Scientist: The target is a CinA C-terminal domain-containing protein from Bacillota, and the binder is a nanobody.

Target sequence: MIKEIVKICGLSKEEILSKLKVFEGFGVDFSVEENCLDATITMTSDASRDVFETVKSRVYNVFEEEVYSASEGSLEEIAARLLRMNNRTLAVGESLTGGEICSRLTSIAGISANFYEGIVCYNRASKVERLGVPKSVLADYGAVSRETAYAMVKGLCKRPVDIALATTGLAGPTGDEGKPVGLVYIAVGGGEFITVFERRFSGSRNEIRTATSNVALFYLIRYLKGDILRL

Starting design: ELQLVESGGGLVQAGGSLTVSCAASGSLSSYKATGWSRQAPGKERELVAEINRNGITNYADTVKGRFTISRDNAKNTLYLQMNSLKPEDTAMYYCAASKLFGFDLGAYVYWGQGTQVTVSG

Numbering runs sequentially along each chain, not by an antibody scheme. How does the nanobody sit?

Colleague: The structures and binding effects here are all computed, not measured. CDR3 lies along a target loop: L100 rests against target V67, Y68 and S69, while D104 hydrogen-bonds to target S69, S71 and the A70 backbone. The backbones of binder F101, G102 and G106 bond to target K225, R81 and K56, respectively. Binder F103 and N58 both lean on M85 in a target helix, and framework D61 forms a salt bridge with target R84.

Scientist: What does the edit D104->L do in CDR3?

Colleague: Predicted affinity decreases sharply. Leucine is close to aspartate in size, but its side chain cannot hydrogen-bond to the target's S69 to S71 stretch, which is the likely problem. No reliable pose emerges, and the start remains the working design.

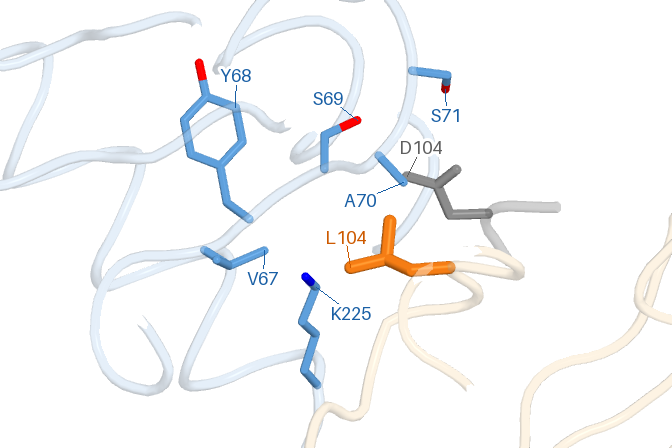
D104->L near target S69, A70 and S71, with the old side chain gray, the new one orange and target residues blue. These views use one predicted model apiece and draw its polar contacts as dashes; a bond that most other predictions lack is treated as absent in the text.

Scientist: And G102->Q, in the same loop?

Colleague: The calculation strongly disfavors it. Glycine bonds to target R81 through its backbone, and such a close approach may leave little room for a side chain. The glutamine variant cannot be placed with confidence.

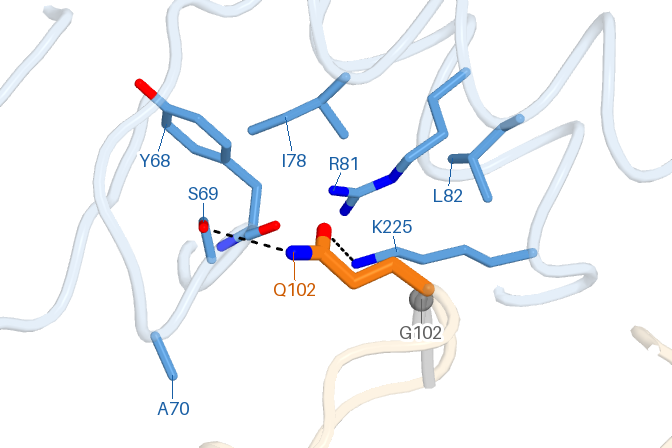
G102->Q, with target Y68, R81, L82 and K225.

Scientist: How does D104->S fare?

Colleague: It brings a large decrease in predicted affinity, with no dependable pose. Serine is polar, but its short, neutral side chain probably cannot reproduce the several hydrogen bonds that aspartate's carboxylate makes with the target loop.

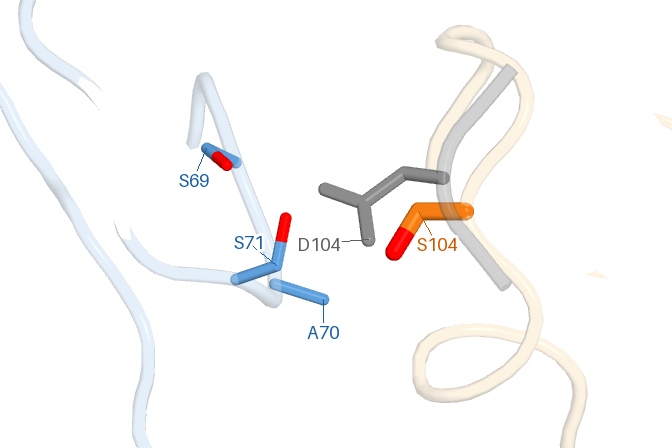
D104->S beside target S69, A70 and S71.

Scientist: What about F103->V in CDR3?

Colleague: That is heavily disfavored by the calculation. The phenylalanine ring lies against target M85, and methionine is a good partner for aromatic rings. Valine presumably offers too little surface, though its pose is too uncertain to tell.

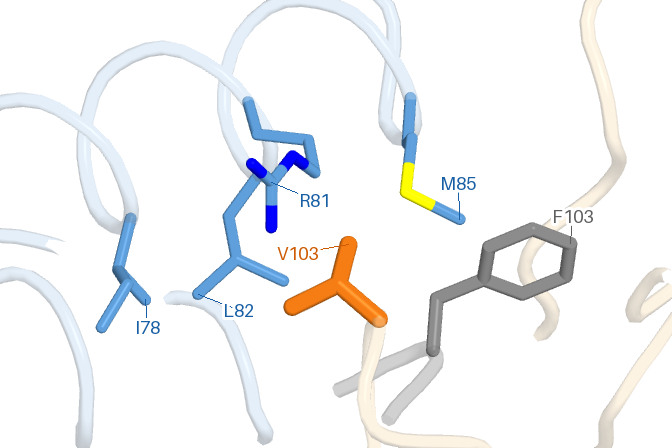
F103->V, with target I78, R81, L82 and M85.

Scientist: And G106->N, further along CDR3?

Colleague: Predicted affinity increases. Asparagine keeps the backbone hydrogen bond to target K56, and adds packing against target A70 and a hydrogen bond to S71. Its amide seems to suit this polar loop. The edit enters the working design.

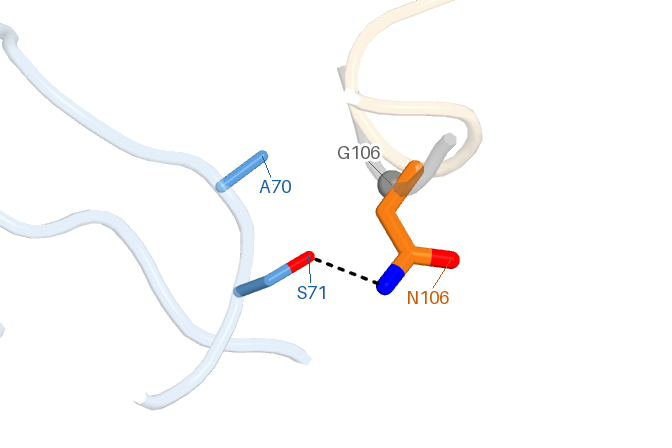
G106->N beside target A70 and S71.

Scientist: What happens with G102->A?

Colleague: The calculation disfavors it, so glycine stays. The backbone bond to target R81 survives, and binder K32 and K64 even gain bonds to the backbones of target E64 and R84. These contacts do not explain the decrease; perhaps even a methyl group crowds the site or strains the loop.

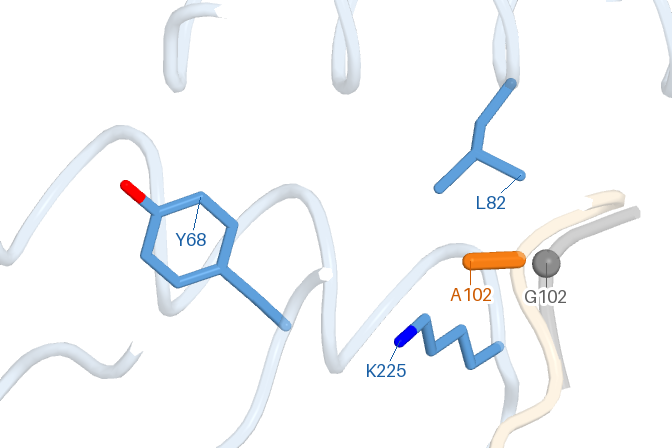
G102->A, with target Y68, L82 and K225.

Scientist: In CDR2, what does N58->V do?

Colleague: Predicted affinity decreases, and the edit is dropped. Both side chains touch target M85, so the contacts leave the cause open. Valine's branching close to the backbone may fit less well.

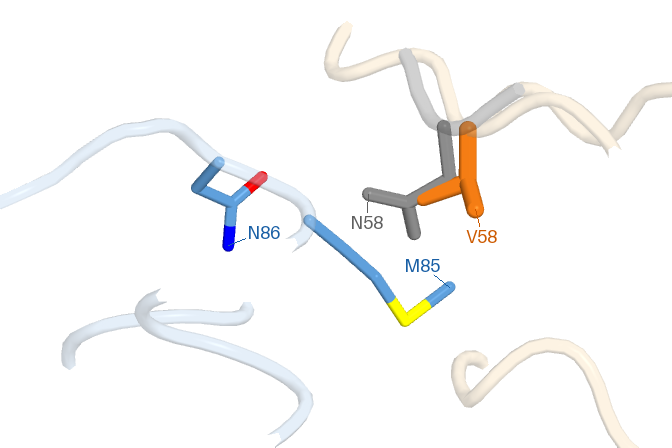
N58->V near target M85 and N86.

Scientist: And its neighbor, Y59->L?

Colleague: Predicted affinity is essentially unchanged. Tyrosine and leucine each only graze target M85, which suggests a peripheral position. The working design keeps tyrosine.

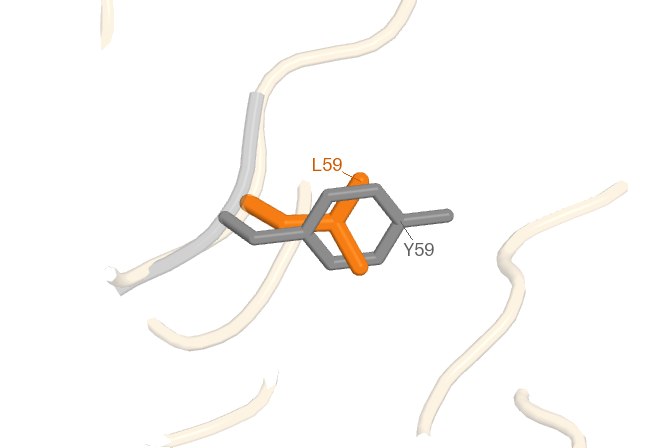
Y59->L, with no target residue close enough to be drawn.

Scientist: How does the D104->I trial go?

Colleague: It is strongly disfavored by the calculation and yields no trustworthy pose. In the working design, aspartate bonds to target S69 and S71 and to the backbones of A70 and S71. Isoleucine's hydrocarbon side chain can replace none of those bonds.

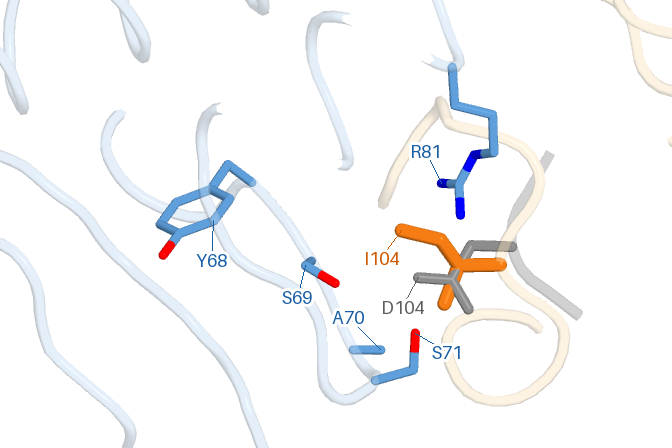
D104->I, with target Y68, S69, A70 and S71.

Scientist: What about N54->H in CDR2?

Colleague: The calculation favors it. Asparagine bonds to the backbone of target G226, whereas histidine rests against target G226 and R230, and binder I56 gains contact with target K225. The ring plausibly offers more surface to the target's C-terminal stretch. The working design now carries N54->H/G106->N.

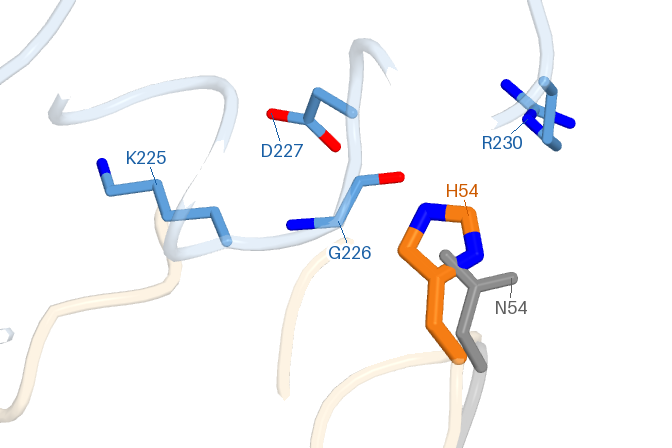
N54->H beside target K225, G226, D227 and R230.

Scientist: And L100->F in CDR3?

Colleague: Predicted affinity decreases steeply, so leucine stays. It touches target V67, Y68, S69 and A70, while phenylalanine trades Y68 for target Y60. Binder H54 and I56 also lose their contacts with target R230 and K225. The larger, rigid ring may seat the loop differently.

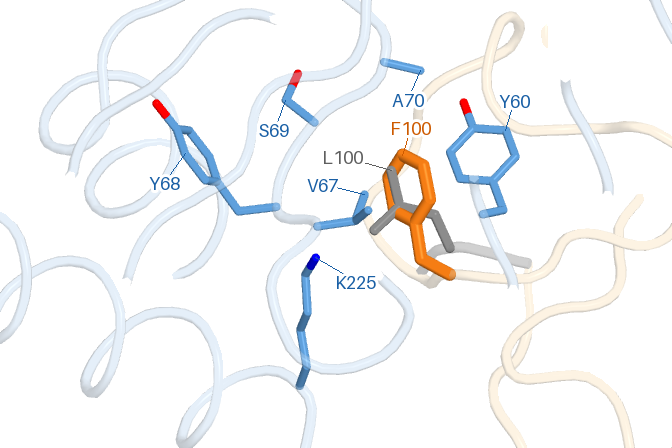
L100->F among target Y60, V67, Y68, S69 and A70.

Scientist: What does N58->F give?

Colleague: About the same predicted affinity, and asparagine is retained. The ring extends the contact from target M85 to L82 and N86, but binder H54 and I56 again lose their packing against target R230 and K225. The gains and losses may cancel.

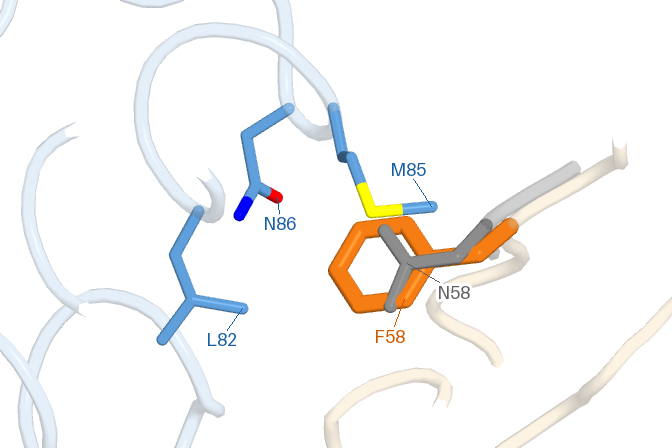
N58->F near target L82, M85 and N86.

Scientist: How about A107->L in CDR3?

Colleague: The calculation disfavors it by a wide margin. Alanine only brushes target Y60 and A70, yet light contact need not mean spare room. Leucine may crowd the interface or distort CDR3, but there is no reliable pose to confirm either.

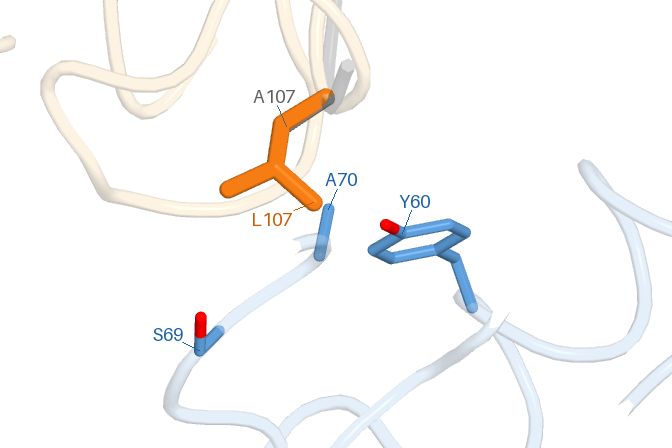
A107->L laid onto the earlier design's pose, with target Y60, S69 and A70.

Scientist: What does D104->L do in the present working design?

Colleague: Once more, predicted affinity decreases greatly, with no credible pose. Binder H54 and N106 apparently cannot compensate for losing aspartate's hydrogen bonds to the target loop.

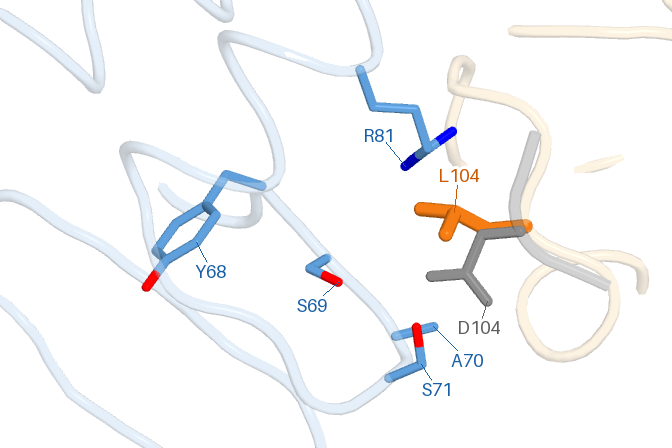
D104->L, with target Y68, S69, A70, S71 and R81.

Scientist: And G102->E?

Colleague: It is strongly disfavored by the calculation. Glutamate could in principle pair with target R81, glycine's backbone partner, but no convincing pose results. Taken with alanine and glutamine, this suggests that size matters more here than complementary charge.

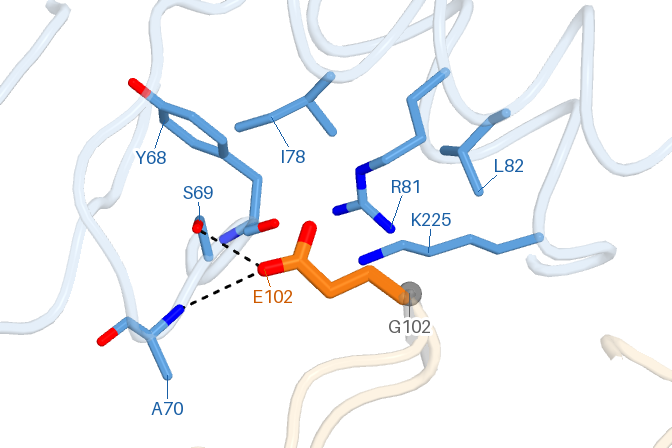
G102->E, with target Y68, R81, L82 and K225.

Scientist: What about S98->G, near the beginning of CDR3?

Colleague: Predicted affinity increases, and the edit joins the working design. Neither residue makes a steady contact with the target, so direct contacts offer no explanation. Glycine's backbone freedom may help the loop settle.

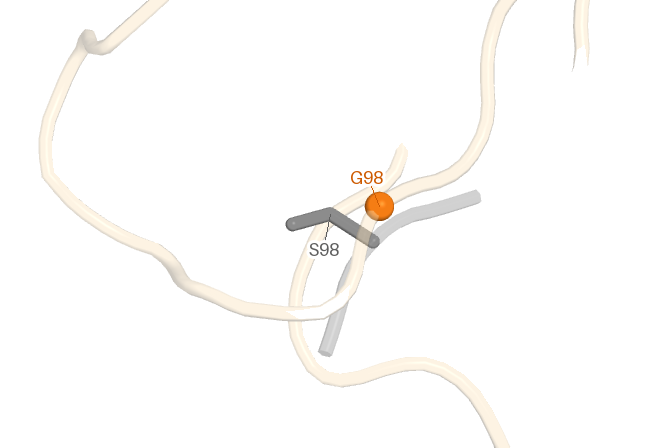
S98->G, with no target residue near enough to be drawn.

Scientist: And F103->V on that background?

Colleague: A large decrease in predicted affinity follows, so phenylalanine stays. Valine still touches target M85, but contacts shift elsewhere. Binder K32 and R53 gain salt bridges to target E64, binder K64 moves its hydrogen bond from the backbone of target M85 to that of R84, and binder H54 loses its bond to the target G226 backbone. The new salt bridges seem a poor substitute for the ring.

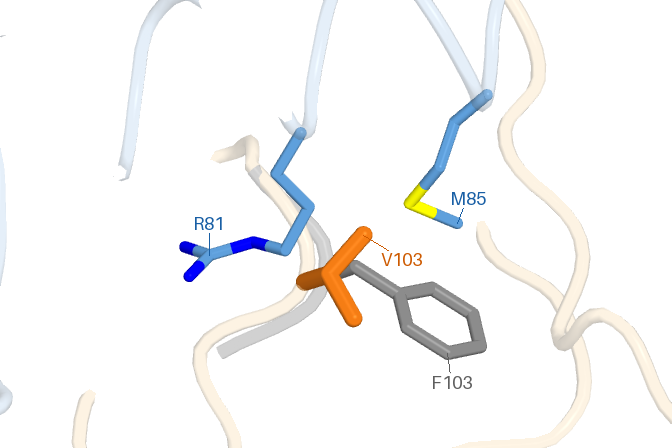
F103->V beside target R81 and M85.

Scientist: Which design ranks highest overall?

Colleague: The one carrying N54->H/S98->G/G106->N. Its predicted affinity is far above the start's, and its interface is modelled with confidence.

Final design: ELQLVESGGGLVQAGGSLTVSCAASGSLSSYKATGWSRQAPGKERELVAEINRHGITNYADTVKGRFTISRDNAKNTLYLQMNSLKPEDTAMYYCAAGKLFGFDLNAYVYWGQGTQVTVSG

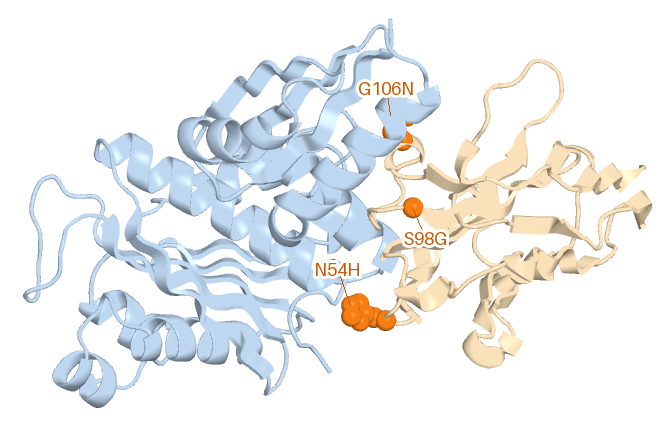
The whole final complex, with the target pale blue, the binder pale orange and the side chains that differ from the start as orange spheres.

Scientist: What does this target want from a binder?

Colleague: The predictions favor a CDR3 that fits both the target's V67 to S71 loop and the helix bearing R81 and M85. On the binder, that means aspartate at 104 for hydrogen bonding, supported by asparagine at 106, with leucine at 100 and an aromatic ring at 103 for packing. They also favor small residues: glycine at 98 and 102, and alanine at 107.

In CDR2 they favor histidine at 54, which in the final model bonds to target D227 and the G226 backbone. Binder position 58 accepts asparagine or phenylalanine better than valine, and 59 tolerates leucine. Above all, the predictions argue against replacing binder D104 with a hydrophobic or shorter residue, shrinking F103, or adding bulk at 100, 102 or 107.